# Side chains at the interface of a phage portal protein minibinder

Target, a phage portal protein from Fusobacterium: MSLTTFLKGNAKTIGVIEYAPSDRFLDEEGKPAKFKIRAISGKLDAQLRAQSQIKDLKSGAIDFDTNKYMALLMTTCISEPDLRNAELQDSYEVKNEVDLLEVMFTAGEYQRLLMKVQEVNGFTETYQEKVKQAKN

Starting binder, 77 residues: SSEIVKKAIEKLRNLQKKKKGKISAKLLFLAMSRVKDTAFQVNKIIEKEKLSVKEAKKFMALLMEEVLEEELEKLLQ

Predicted structure:
Amino acid sequence: MSLTTFLKGNAKTIGVIEYAPSDRFLDEEGKPAKFKIRAISGKLDAQLRAQSQIKDLKSGAIDFDTNKYMALLMTTCISEPDLRNAELQDSYEVKNEVDLLEVMFTAGEYQRLLMKVQEVNGFTETYQEKVKQAKN
Amino acid sequence: SSEIVKKAIEKLRNLQKKKKGKISAKLLFLAMSRVKDTAFQVNKIIEKEKLSVKEAKKFMALLMEEVLEEELEKLLQ
């Protein structure tokens, strides 16, 4: 296998997928509006995890805020609509993209959107294999 | 299931203690973060796939064992 295969110029662009998280939001044609969701690099993922640290001042141990990380992953991977748009956030009376997703969607819609974001990033491939094994 | 997660975290912390100064604190944190988000994902997947109690226990064990093995390999390179 040649190193040429791995040059950035020869690699396929990381794709963007479309997903309609809810039928409550309709596009101009009356169809469920689609979010555009992208995968992120391993470097960006590590940065989101680092942002989700919880320090324990007593033990010096560092813990991980899973809920914060998942929220950051979602808002980073969703490229459209622009969750940072001020008019959109104002319409829901929130001031940031994390709070926006939490109020836009029902709990079930939010969970399914999160699962789709993880799926786009390839985080679910291992679980699918283990689900299959667990059923055997 | 919380017991499996606690044992995985303990194994990572014991490795840090045993190998003090040879394991990056950043890499150890990332390993622990992976273990914790795996536990979160397992619970959601159990609900989505409607796994039985027996299947859920096996799924958690299989996935956590693989994740922990991968993270330990990274830490020891």

The site is mostly helical. The binder's second helix runs from target Arg49 and a strand bearing Asp63 and Phe64 toward target Met70, Leu114 and Gln118. Its third helix and the preceding loop lie along target Thr126 to Lys135.

All structures and effects on binding here are computed estimates, untested by experiment. Each mutant is compared with the running best, initially the starting binder.

## The loop and third helix

Binder Glu55, in the third helix, rests against target Lys135. Does binding get better or worse with p.Glu55Gln?

Result: Better, by prediction, and the substitution is carried forward. Gln55 still touches target Lys135. The contacts do not explain why removing a negative charge beside a lysine helps.

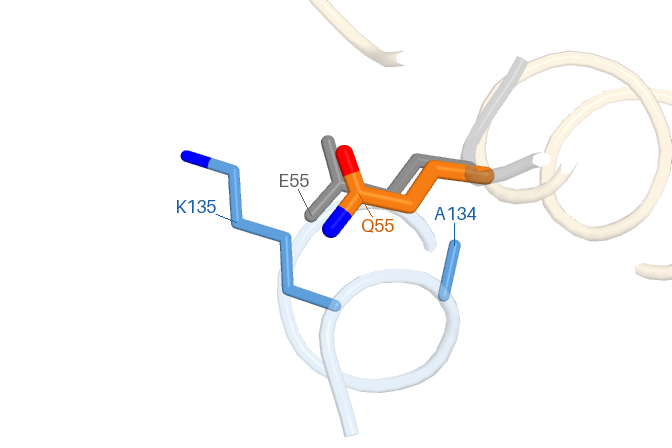
Binder p.Glu55Gln, with the old side chain gray, the new one orange, and target Ala134 and Lys135 blue. Each close-up shows one of several predicted models, with close polar atoms joined by dashes; the text counts only contacts that most of the models share.

Binder Leu51, in the loop, also leans on target Lys135. What happens to binding with p.Leu51Gln?

Result: Predicted binding decreases sharply, and the mutant cannot be placed reliably on the target. Leucine probably covers the hydrocarbon part of the lysine better than a polar amide can.

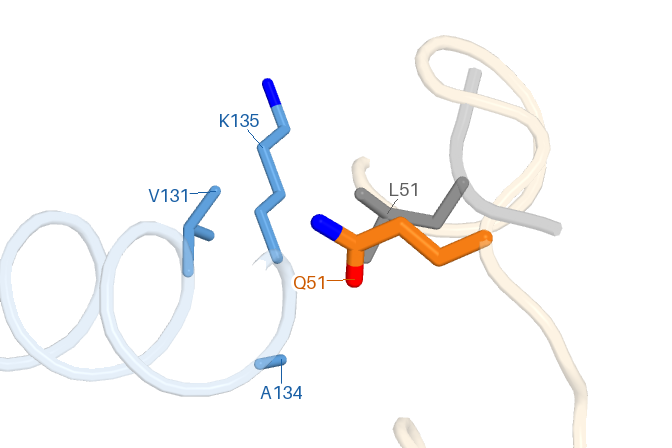
Binder p.Leu51Gln overlaid on the earlier pose, with target Val131, Ala134 and Lys135.

Binder Leu63, in the third helix, contacts target Tyr127 and Lys130. Does p.Leu63Val improve binding?

Result: No, it is predicted to be roughly neutral and is set aside. Val63 reaches both partners, suggesting that a shorter side chain suffices, while binder Gln41 loses a hydrogen bond to target Gln118.

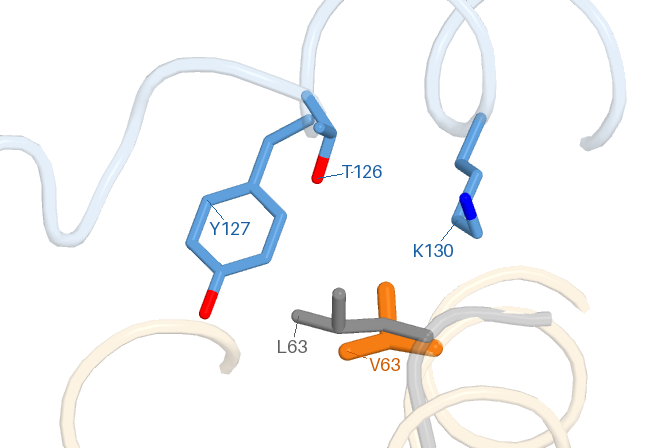
Binder p.Leu63Val beside target Thr126, Tyr127 and Lys130.

## Around target Arg49 and Asp63

Binder Arg34, in the second helix, touches target Arg49, bringing like charges together. Does p.Arg34Tyr disrupt association?

Result: Yes, modelled association is severely disrupted, with no dependable bound arrangement. Removing repulsion might seem helpful, but a rigid ring may fit poorly where a flexible chain lay.

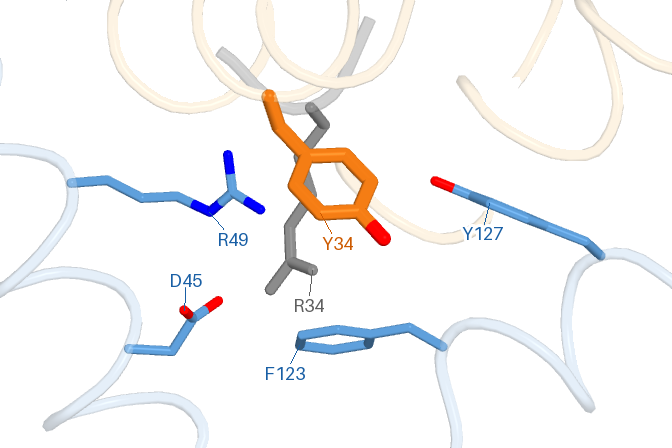
Binder p.Arg34Tyr among target Asp45, Arg49, Phe123 and Tyr127.

Nearby, binder Lys36 forms a salt bridge with target Asp63 and lies against Phe64. Does p.Lys36Phe make association less stable?

Result: Yes, it is expected to become less stable. Phe36 still meets target Phe64, but cannot pair with the aspartate's charge, which probably accounts for the loss.

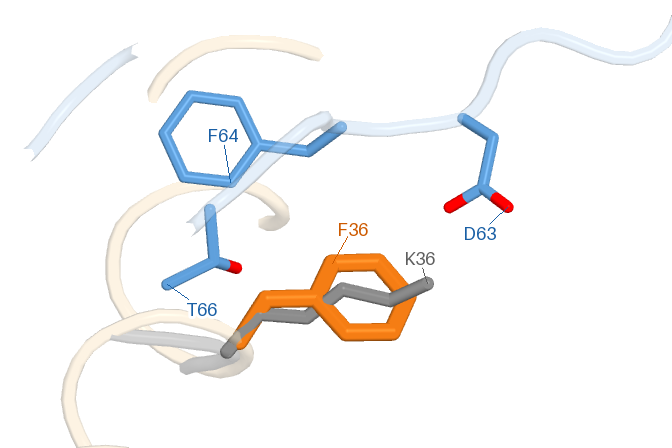
Binder p.Lys36Phe beside target Asp63, Phe64 and Thr66.

## Along the target's helices

Binder Phe59, in the third helix, nestles against target Tyr127, Lys130 and Val131. Is binding better or worse with p.Phe59Trp?

Result: Far worse, by prediction, and no convincing complex emerges. Tryptophan is also aromatic, but its double ring may be too large for this space.

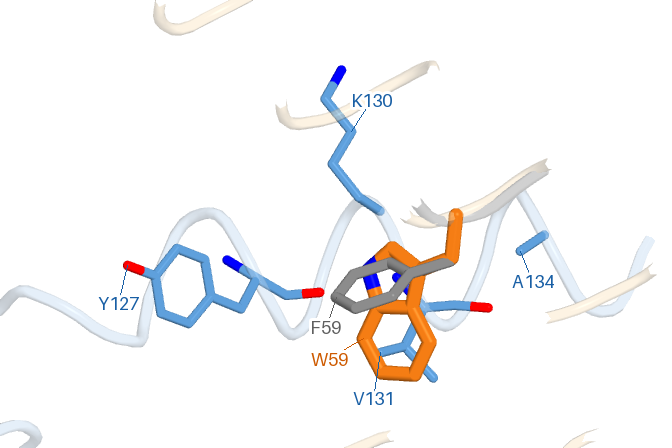
Binder p.Phe59Trp overlaid on the earlier pose, with target Tyr127, Lys130, Val131 and Ala134.

Binder Lys44, in the second helix, touches target Gln111. What does p.Lys44Glu do to binding?

Result: Computed binding decreases greatly. Glu44 still touches target Gln111, so the contacts leave the drop unexplained. A negative charge may be poorly accommodated here.

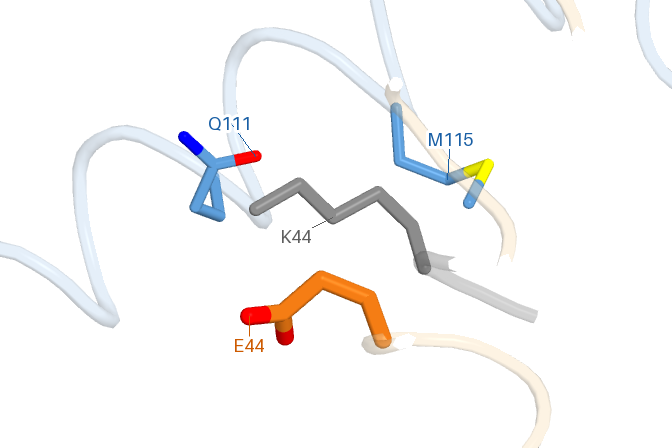
Binder p.Lys44Glu near target Gln111 and Met115.

Back in the loop, binder Leu51 rests on target Lys135. Does p.Leu51Glu improve binding?

Result: No, predicted binding is much worse, and the binder's placement is uncertain. Despite offering an opposite charge, glutamate fares as glutamine does, suggesting that nonpolar contact matters more here.

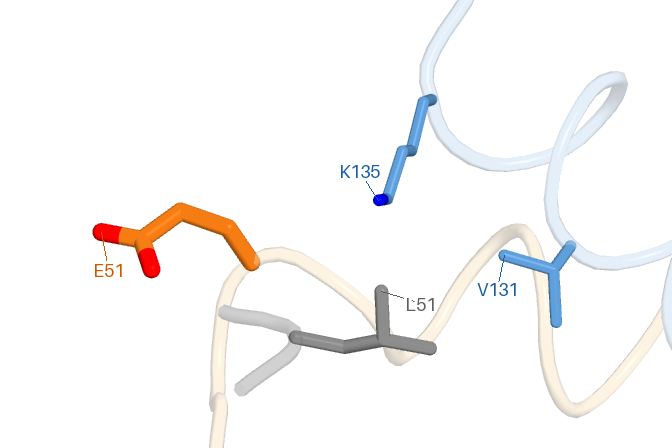
Binder p.Leu51Glu overlaid on the earlier pose, with target Val131 and Lys135.

Binder Gln55 sits against the same target lysine. Does p.Gln55Leu disrupt association?

Result: Yes, severe disruption is predicted, leaving no trustworthy contacts to inspect. With glutamine ahead of both glutamate and leucine, this position seems to prefer a polar but uncharged side chain.

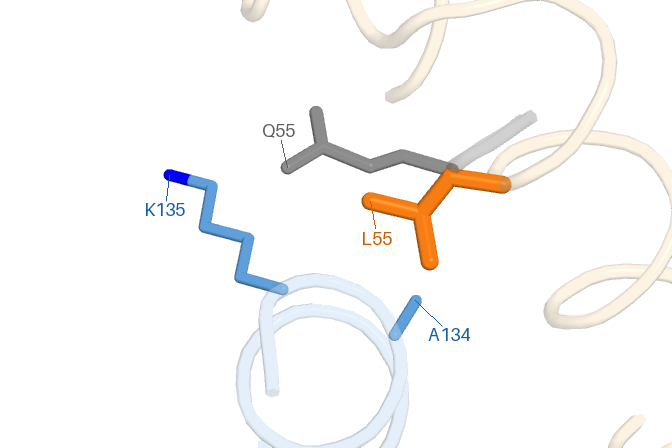
Binder p.Gln55Leu overlaid on the earlier pose, with target Ala134 and Lys135.

## The second helix

Binder Phe29 lies among target Arg49, Gln53, Ile62 and Phe64. Does p.Phe29Tyr make association less stable?

Result: Yes, modelled association is far less stable, with no well-defined binding mode. Tyrosine adds only a hydroxyl, which may crowd these neighbours or be buried without a hydrogen-bond partner.

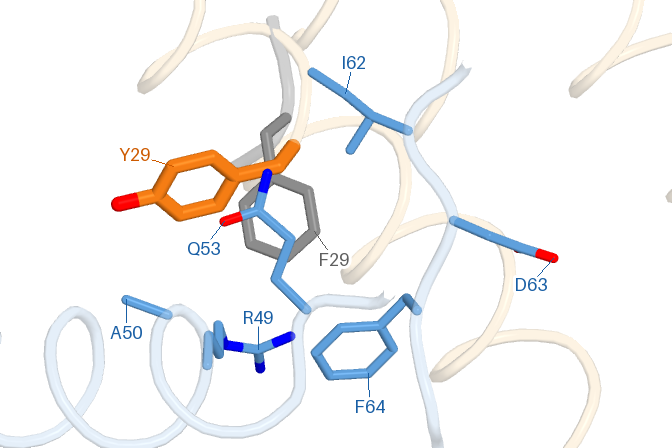
Binder p.Phe29Tyr among target Arg49, Gln53, Ile62 and Phe64.

Binder Lys44 has target Gln111 as its partner. Does binding get better or worse with p.Lys44Gln?

Result: Better, as computed, and this mutant becomes the running best. Gln44 meets target Met115 and hydrogen bonds to Gln118. Binder Lys48 also reaches target Met115, while binder Gln41 loses contact with target Gln118 and Tyr127. A neutral amide plausibly suits this uncharged patch better than either lysine or glutamate.

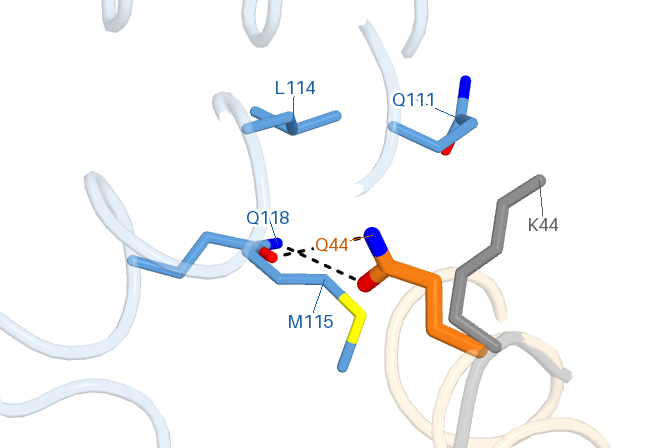
Binder p.Lys44Gln with target Gln111, Leu114, Met115 and Gln118.

## The third helix

Binder Lys58 hydrogen bonds to the backbone of target Gln133 and touches Ala134. What happens to binding with p.Lys58His?

Result: Predicted binding decreases steeply, and no reliable complex is found. Histidine probably lacks the reach and flexibility to make that backbone bond.

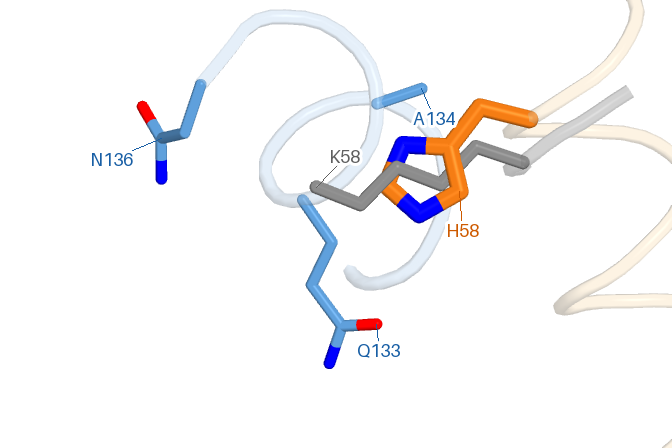
Binder p.Lys58His beside target Gln133, Ala134 and Asn136.

Binder Leu75 makes no lasting contact with the target. Does p.Leu75Ile improve binding?

Result: No, the expected effect is roughly neutral, and leucine stays. Ile75 likewise has no consistent partner, so this conservative swap probably goes unfelt at the interface.

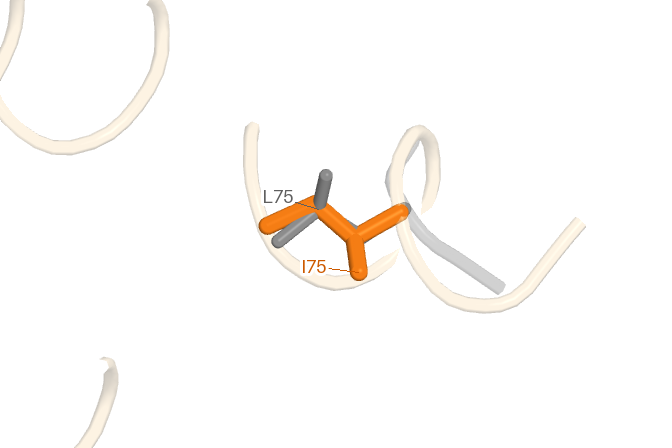
Binder p.Leu75Ile, with no target residue near enough to draw.

In the running best, which now carries Gln44, binder Leu63 touches only target Lys130. Does p.Leu63Val disrupt association here?

Result: No, association is predicted to be promoted, and the substitution is kept. Val63 contacts target Tyr127 and Lys130. Binder Gln41 gains contact with target Thr124 and Tyr127, hydrogen bonding to the latter, while binder Arg34 and Ile45 leave target Arg49 and Tyr127, respectively. Only p.Lys44Gln separates this from the earlier, neutral test, so valine's benefit may depend on binder Gln41 being freed from target Gln118.

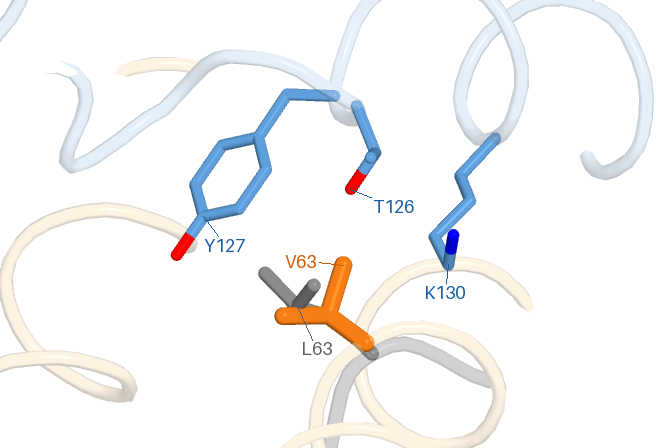
Binder p.Leu63Val with target Thr126, Tyr127 and Lys130.

## Around target Met70 and Tyr127

Binder Gln41, in the second helix, now touches target Thr124 and hydrogen bonds to Tyr127. Does p.Gln41Glu make association less stable?

Result: Yes, far less stable by prediction, with no credible docking arrangement. Glutamate has nearly the same shape, but cannot donate a hydrogen bond, and its charge may be costly to bury.

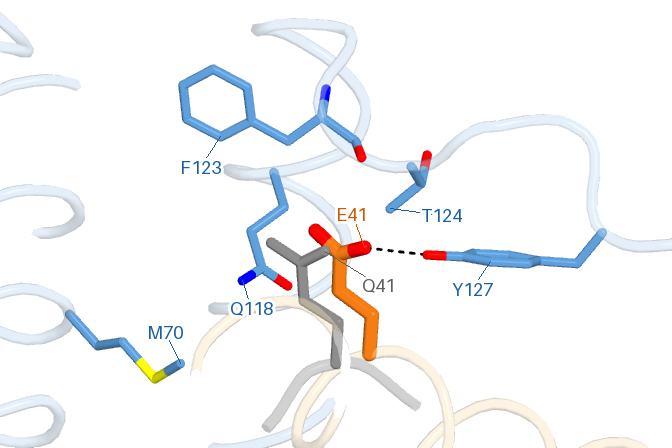
Binder p.Gln41Glu among target Met70, Gln118, Phe123, Thr124 and Tyr127.

Next door, binder Phe40 covers target Thr66, Met70 and Leu114. Is binding better or worse with p.Phe40Val?

Result: Neither, as modelled, so phenylalanine stays. Val40 retains target Thr66 and Met70 but loses Leu114, and binder Gln44 loses its hydrogen bond to target Gln118. The remaining nonpolar contact apparently suffices.

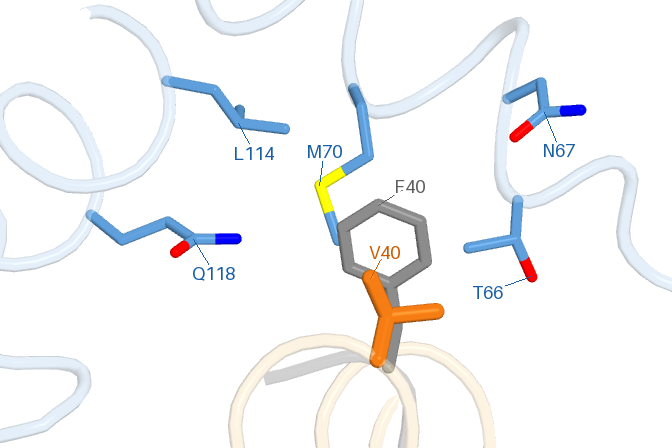
Binder p.Phe40Val near target Thr66, Met70, Leu114 and Gln118.

A turn away, binder Asp37 forms a salt bridge with target Arg49 and touches Tyr69. What does p.Asp37Gln do to binding?

Result: Predicted binding stays put, and aspartate remains. Gln37 hydrogen bonds to target Arg49 and contacts Tyr69, Met70 and Phe123. Elsewhere, contacts come and go: binder Arg13 bonds to the backbone of target Ile62, for example, while binder Leu30 leaves target Ala46. The gains may offset the lost salt bridge.

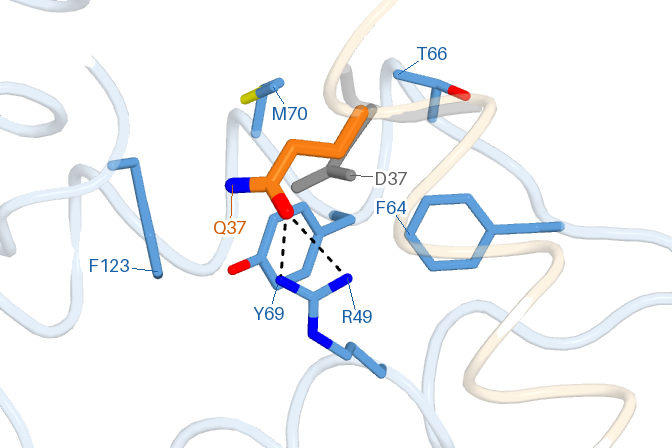
Binder p.Asp37Gln among target Arg49, Tyr69, Met70 and Phe123.

Binder Phe59 sets its ring against target Tyr127, Lys130 and Val131. Does p.Phe59Leu improve binding?

Result: No, the computed effect is roughly neutral, and it is not kept. Leu59 retains target Lys130 and Val131. Target Tyr127 loses its packing with binder positions 41, 42 and 59 but gains binder Ile45. This space seems to tolerate a smaller hydrophobic residue more readily than a larger one.

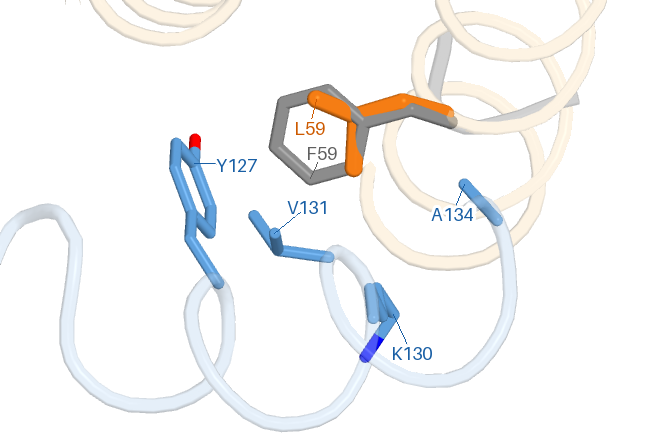
Binder p.Phe59Leu beside target Tyr127, Lys130, Val131 and Ala134.

## The whole interface

The overall best design combines p.Lys44Gln, p.Glu55Gln and p.Leu63Val, and is predicted to bind far better than the start.

Its sequence: SSEIVKKAIEKLRNLQKKKKGKISAKLLFLAMSRVKDTAFQVNQIIEKEKLSVKQAKKFMALVMEEVLEEELEKLLQ

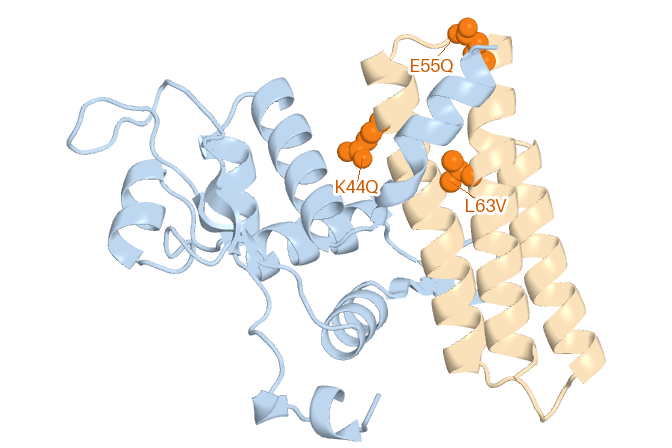
The final complex, with the target pale blue, the binder pale orange, and side chains that differ from the start as orange spheres.

On the binder's second helix, the predictions favor Phe29 against the target strand, Lys36 paired with target Asp63, and neutral amides at 41 and 44 for hydrogen bonds to target Tyr127 and Gln118. Binder position 37 accepts aspartate or glutamine opposite target Arg49, and position 40 accepts phenylalanine or valine over target Met70.

In the binder's loop and third helix, they favor nonpolar Leu51 and polar, uncharged Gln55 beside target Lys135, with the long Lys58 reaching the backbone of target Gln133. Near target Lys130, they favor phenylalanine or leucine at binder position 59 and, with Gln44 present, valine at 63.

In the binder, the predictions argue against glutamate at 41, 44 or 51, glutamine at 51, leucine at 55, enlarged rings at 29 or 59, and aromatic replacements for Arg34, Lys36 or Lys58.